Reshaping a minibinder against RidA

On the bacterial enamine deaminase RidA, this minibinder covers one face of a helix, the loop leading into it, and a short stretch near the amino terminus. All structures and binding effects described here are computed, and none is measured in a laboratory.

Target sequence: MNISSGGDFERIFGYSRAVRVGEHIHVSGTTAREPFRSGDAYEQASAVLSIIETALREAGSSLAAVVRTVTYVTDIKDADLVARAHREAFGDVLPAATMVEVSALLDPKMKVEIEAYAIEK

Starting binder, 89 residues: MKFDEKYFDFDESYYYYVIESDKGALAFSTNGFFNLNTGRPVKKKIEDKEELIKSGIDFFLSLFPKAKNITIREITLEEFIKLLREANQ

Predicted starting complex, target first:
């Protein structure tokens, strides 16, 4: 099952918002749009996690089934801001998590991108 | 985390809106955006009315990009709180 957000990048790059195969759900790397893209990394991460949650629900799942996240930041000094948003979403779930700094994301205003993997039995 | 009224400042001078559709709904105000399908809030303060409306539409489409039958209406603070409470079940 392929879940699409109808975004231009999905069509141009040939990817889905999320893909479900059986119990396994892969949510593509997600970034914030305005008004949150102009905000700090906490605002961007909060919006990203809301979008991820919506995609998981469309796939018949929820944040509670997330077993792994990977977080990409453009400035590692934003780690505490992103961690705050992540904890608000996953504080009762406690997925395996990775955070790394990258040299760029697709738009210079993007401070954070998050991908997620869920197992929904 | 679901909506917690203690996280947000509610003021009668703020603007309050709801966007509804076949895919989902978003309640939003001067100080935050609330996905009514999940109960998840996202904080952001936007005091300008026109900027707030545009931002609500933009965020709604980020959440529900395939939504149809979209309506938006300005609501009272009382109705806004009722919607948030209903989203928390």

The target's loop presents Pro35 and Phe36, while its helix offers nonpolar Ala47 and Ile51 among polar residues such as Glu43, Glu53 and Thr54. The binder meets them with strands, loops and its first helix. Each candidate is made from, and compared with, the best design so far, called the parent sequence. All swaps are in the binder.

The first candidate has alanine in place of Lys44 and is predicted to fall far short of the parent sequence. This loop lysine lies against the target's Pro35 and Phe36 and forms a salt bridge with Glu43. Alanine lacks both the reach and the charge, and the binder can no longer be placed reliably on the target.

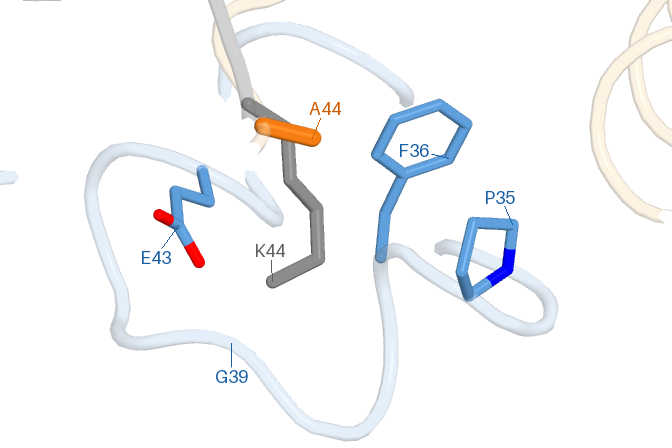
Alanine (new side chain, orange) in place of Lys44 (old side chain, gray), with target Pro35, Phe36 and Glu43 in blue. The close-ups each come from a single predicted structure, whose polar contacts are dashed; a bond that most other predictions lack is treated as absent in the text.

On the next prediction, glycine in place of Ser55 would make binding stronger. Serine, in the first helix, rests against the target's Pro35, whereas glycine only grazes it. Glycine usually destabilizes a helix, so the gain may come from relieving a tight fit. The swap joins the parent sequence.

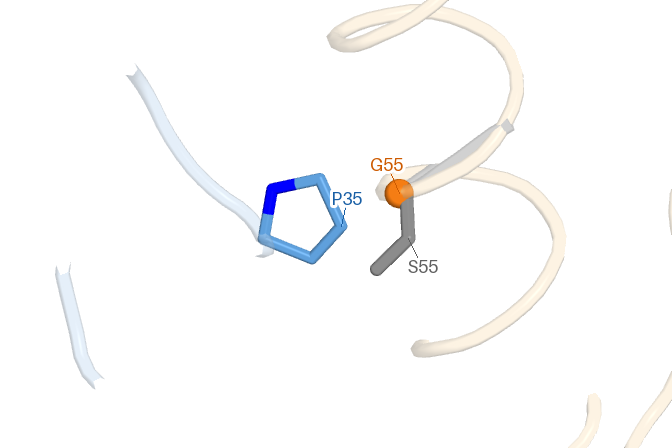
Glycine in place of Ser55, beside target Pro35.

With alanine in place of Lys44 on this new background, modelled binding drops sharply. Alanine still reaches the target's Phe36 but loses Pro35 and the salt bridge to Glu43. Lysine seems to suit this spot because it offers a hydrocarbon stem to the rings and a positive tip to the acid.

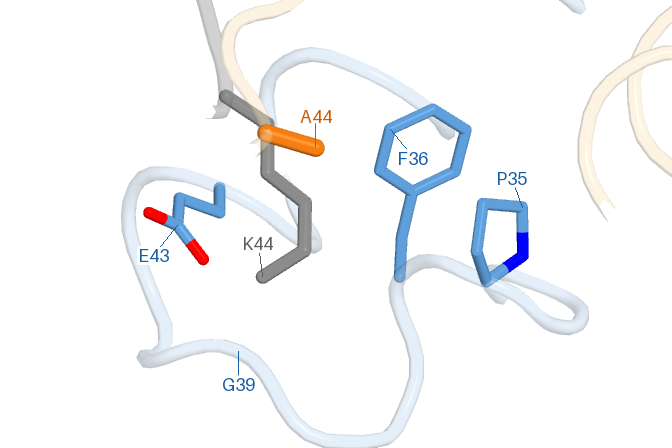
Alanine in place of Lys44, near target Pro35, Phe36 and Glu43.

Leucine in place of Lys43 makes an about equivalent binder in the prediction. This lysine, on the fourth strand, only brushes the target's Phe36 and Glu43, and leucine brushes just Glu43, so there is probably little to lose. The parent sequence stays as it is.

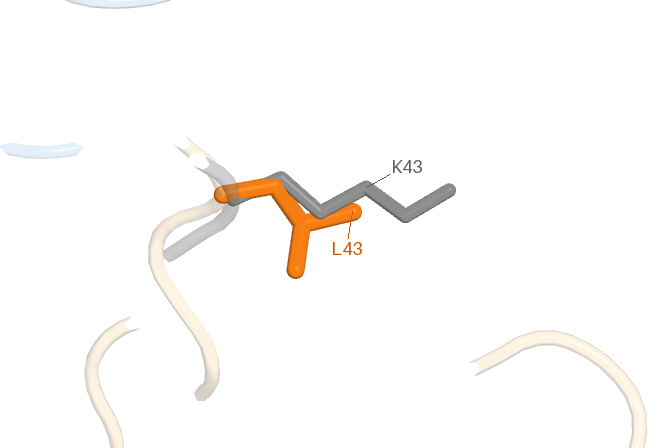
Leucine in place of Lys43, with no target residue close enough to show.

With isoleucine in place of Phe59, predicted binding suffers badly. From the first helix, the phenylalanine ring nestles against the target's Phe36 and Ala47. With isoleucine, no dependable bound arrangement emerges, which suggests that a smaller, branched side chain cannot stand in for the flat ring, although both are hydrophobic.

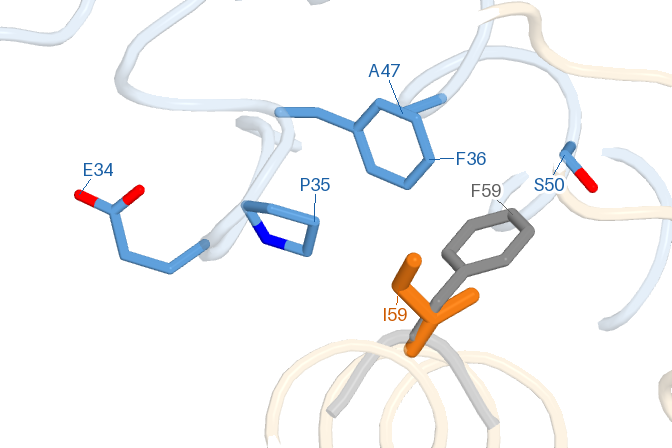
Isoleucine in place of Phe59, near target Pro35, Phe36 and Ala47.

The candidate with phenylalanine in place of Leu63 is computed to underperform the parent sequence. Leucine, also in the first helix, covers the target's Ser50 and Ile51. The ring keeps both and adds Thr54, while the binder's Pro65 picks up the target's Gly6. These added contacts do not explain the decline, though the ring may be an awkward fit.

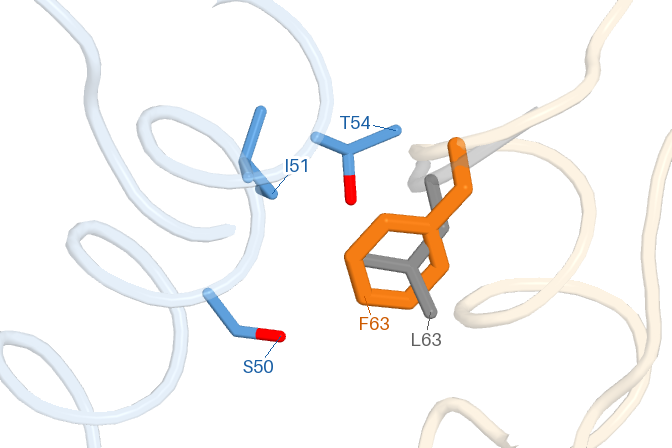
Phenylalanine in place of Leu63, with target Ser50, Ile51 and Thr54.

Isoleucine in place of Lys44 is expected to make binding weaker. It preserves the packing against the target's Pro35 and Phe36 but gives up Glu43. The penalty is smaller than with alanine, consistent with lysine's stem and charge each contributing.

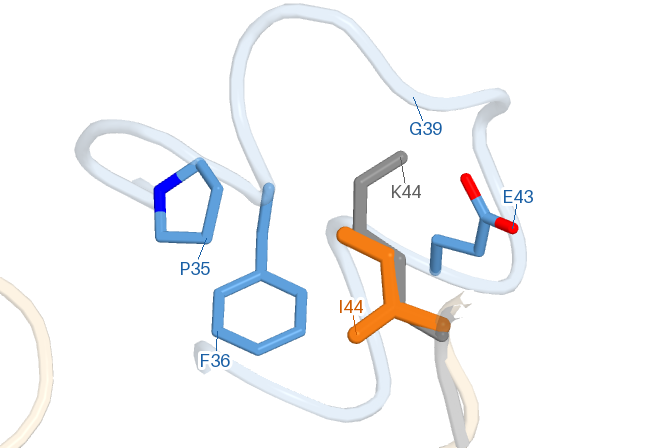
Isoleucine in place of Lys44, near target Pro35, Phe36 and Glu43.

Next come serine in place of Thr38 and arginine in place of Lys43, and modelled binding drops. The loop threonine lies against the target's Glu53 and Arg57, whereas serine hydrogen-bonds to Glu53 and leaves Arg57. The new arginine goes beyond lysine's glancing contacts, making a hydrogen bond to the target's Tyr42 and a salt bridge to Glu88. Neither swap can be blamed separately.

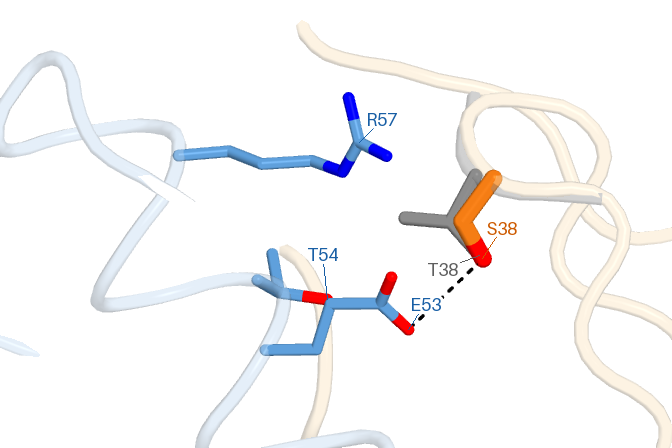
Serine in place of Thr38, with target Glu53, Thr54 and Arg57.

Leucine in place of Tyr7, together with glutamate in place of Asp58, gives a binder predicted to be about as good as the parent sequence. Loop position 7 has no lasting target contact with either residue here. In the first helix, the longer glutamate settles against the target's Glu34, which aspartate hardly reaches, but like charges may offset that packing. Neither swap is kept.

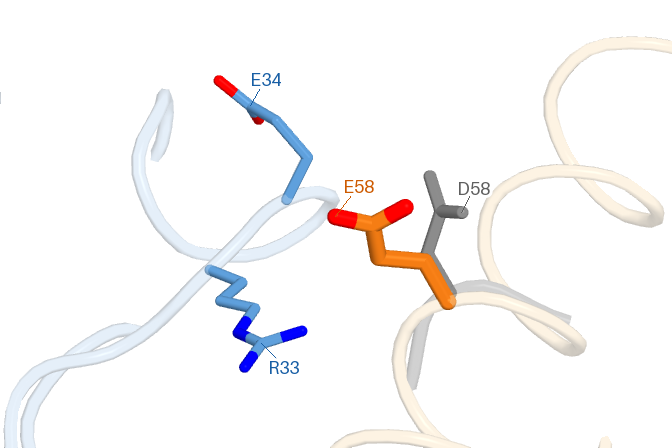
Glutamate in place of Asp58, near target Arg33 and Glu34.

With aspartate in place of Thr38, computed binding suffers. Aspartate gains a salt bridge and a backbone hydrogen bond to the target's Arg57 but loses threonine's contact with Glu53. Meanwhile the binder's Arg40 trades its packing and salt bridge with Glu53 for a backbone hydrogen bond. The new charge pair may cost more next door than it earns.

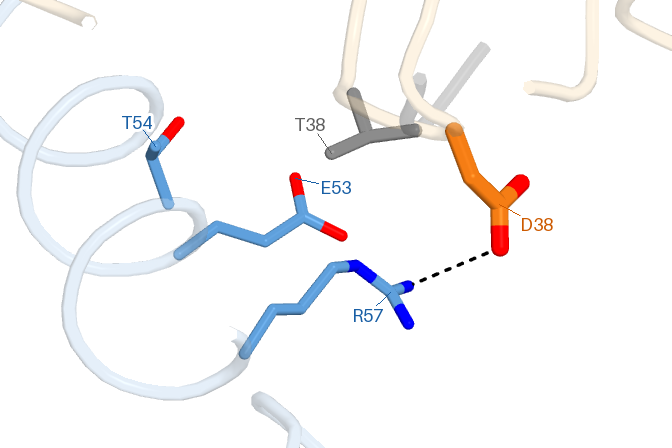
Aspartate in place of Thr38, with target Glu53, Thr54 and Arg57.

The candidate with alanine in place of Gly55 trails the parent sequence by a wide predicted margin. The added methyl group restores packing against the target's Pro35. Both alanine and serine make this contact and both fare worse than glycine, so the helix probably needs clearance here.

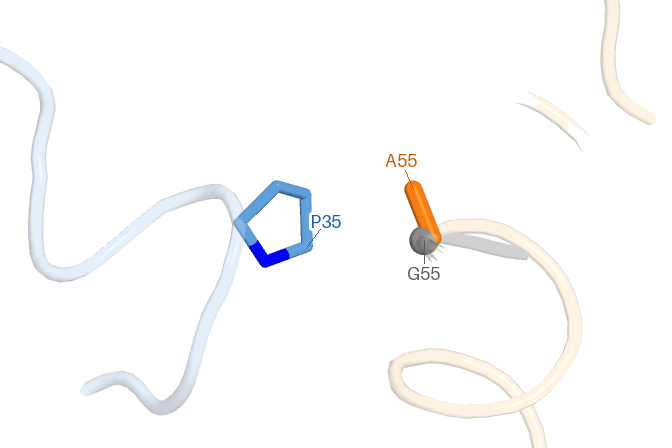
Alanine in place of Gly55, beside target Pro35.

By prediction, phenylalanine in place of Leu63 plus glycine in place of Lys66 would make binding much weaker. The ring again adds the target's Thr54 to Ser50 and Ile51, while glycine loses the loop lysine's contact with the target's Ser4. Phenylalanine alone costs less on the same parent sequence, so losing Lys66 appears to add to the damage.

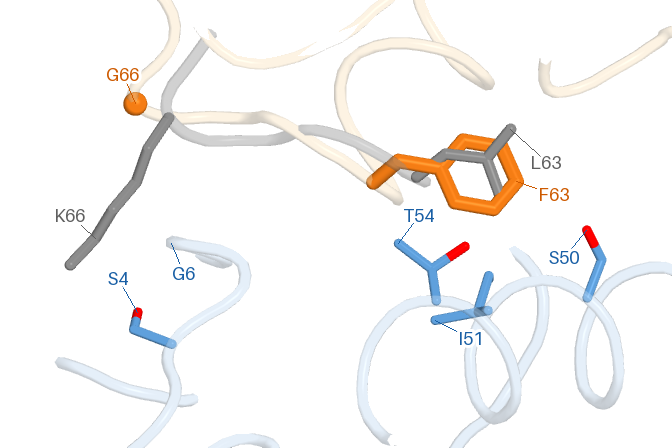
Phenylalanine in place of Leu63 and glycine in place of Lys66, with target Ser4, Ser50, Ile51 and Thr54.

With aspartate in place of Asn31 and serine in place of Asp58, modelled binding rises. Loop position 31 makes no persistent target contact before or after. Serine hydrogen-bonds to the backbone of the target's Glu34, which Asp58 only skims, and removes a negative charge near that acid. This is a plausible source of the gain, but the swaps are not tested apart. Both enter the parent sequence.

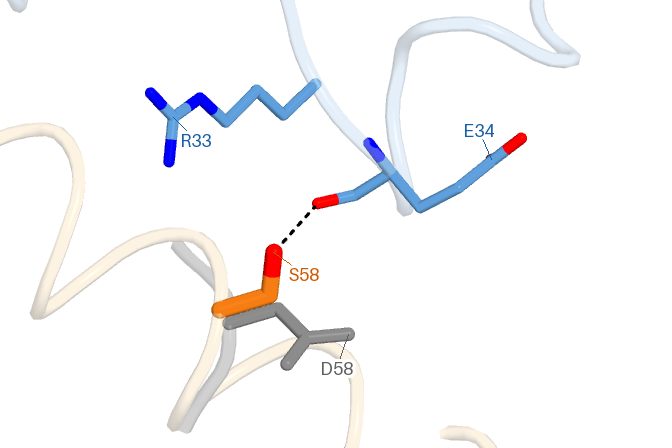
Serine in place of Asp58, near target Arg33 and Glu34.

Tyrosine in place of Phe64 makes a better predicted binder and is carried forward. Either ring at this loop position leans on the target's Thr54, so the visible change is among the neighbors. The binder's Leu63 now touches Thr54 and makes a backbone hydrogen bond to it, while the binder's Asn35 loses its own bond to Thr54. The hydroxyl may act indirectly, by changing how the loop sits.

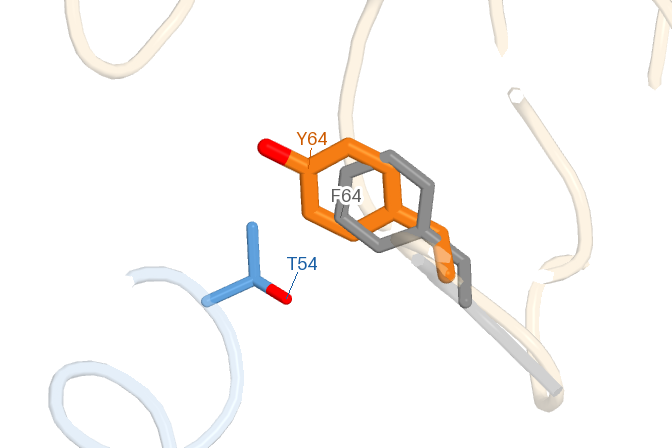
Tyrosine in place of Phe64, beside target Thr54.

With leucine in place of Pro65, predicted binding suffers. Leucine keeps proline's contact with the target's Ser5 and adds Gly6, but the hydrogen bond to the target's Thr54 reverts from the binder's Leu63 backbone to Asn35. Proline's rigidity may help hold this loop in the more favorable arrangement.

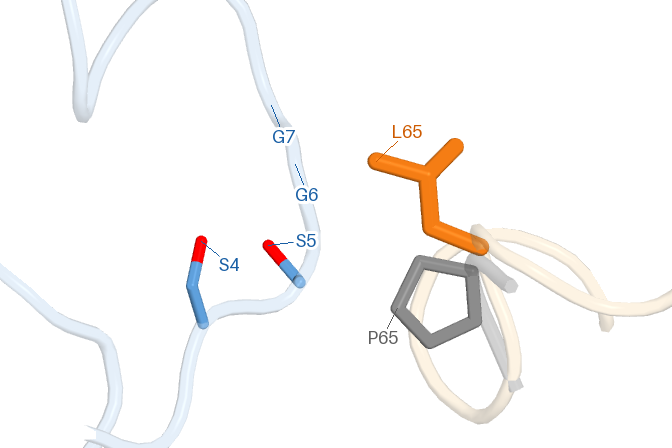
Leucine in place of Pro65, near target Ser4, Ser5, Gly6 and Gly7.

The candidate with asparagine in place of Thr38 and leucine in place of Val42 is computed to underperform the parent sequence. Asparagine keeps the target's Glu53 and Arg57 and adds a hydrogen bond to Glu53. Leucine, on the fourth strand, meets the target's Phe36, Ser46 and Ala47 just as valine does. Elsewhere, the binder's Tyr7 loses a hydrogen bond it has by now formed with the target's Tyr42, and its Arg40 and Lys44 leave the target's Ala89 and Pro35, respectively. Either swap could be nudging the binder out of position.

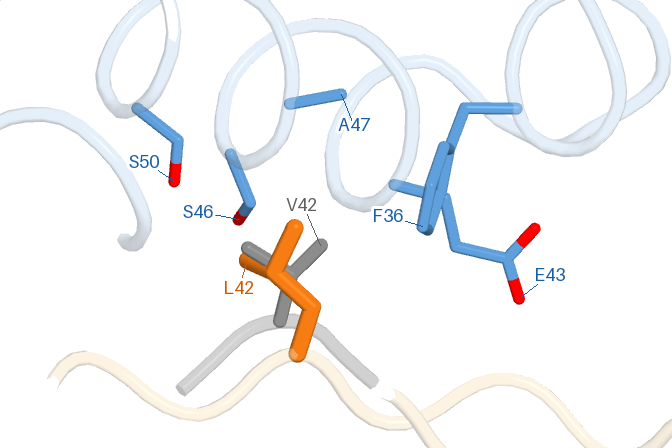
Leucine in place of Val42, with target Phe36, Ser46 and Ala47.

The best design overall carries Asp31, Gly55, Ser58 and Tyr64. It is predicted to bind far better than the starting binder, and its interface is modelled with confidence.

Final sequence: MKFDEKYFDFDESYYYYVIESDKGALAFSTDGFFNLNTGRPVKKKIEDKEELIKGGISFFLSLYPKAKNITIREITLEEFIKLLREANQ

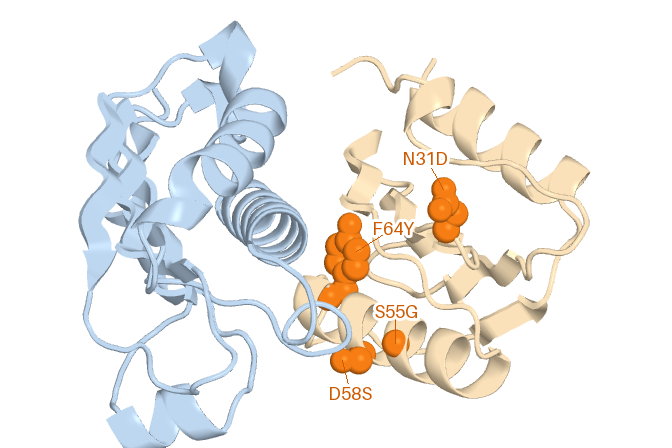
The final complex, with the target pale blue, the binder pale orange, and side chains that differ from the start as orange spheres.

Around the target's Pro35 and Phe36, the predictions favor a binder with an aromatic ring at 59, glycine at 55 to leave room, and lysine at 44 to pack against the loop and pair with the target's Glu43. They also favor a small, neutral hydrogen-bonding residue at 58, seen only alongside aspartate at 31. Along the target's helix, the preferred binder keeps Thr38, Val42, Leu63 and the salt bridge from Arg40, with tyrosine at 64. Its Pro65 and Lys66 cover the target's amino terminus, and Lys66 also pairs with the target's Glu58 in the final model.

The predictions argue against removing the charge at 44 or the ring at 59, adding a side chain at 55, enlarging 63 to phenylalanine, or putting aspartate at 38. Several poorer candidates gain contacts, so a new interaction is best weighed against what its neighbors give up.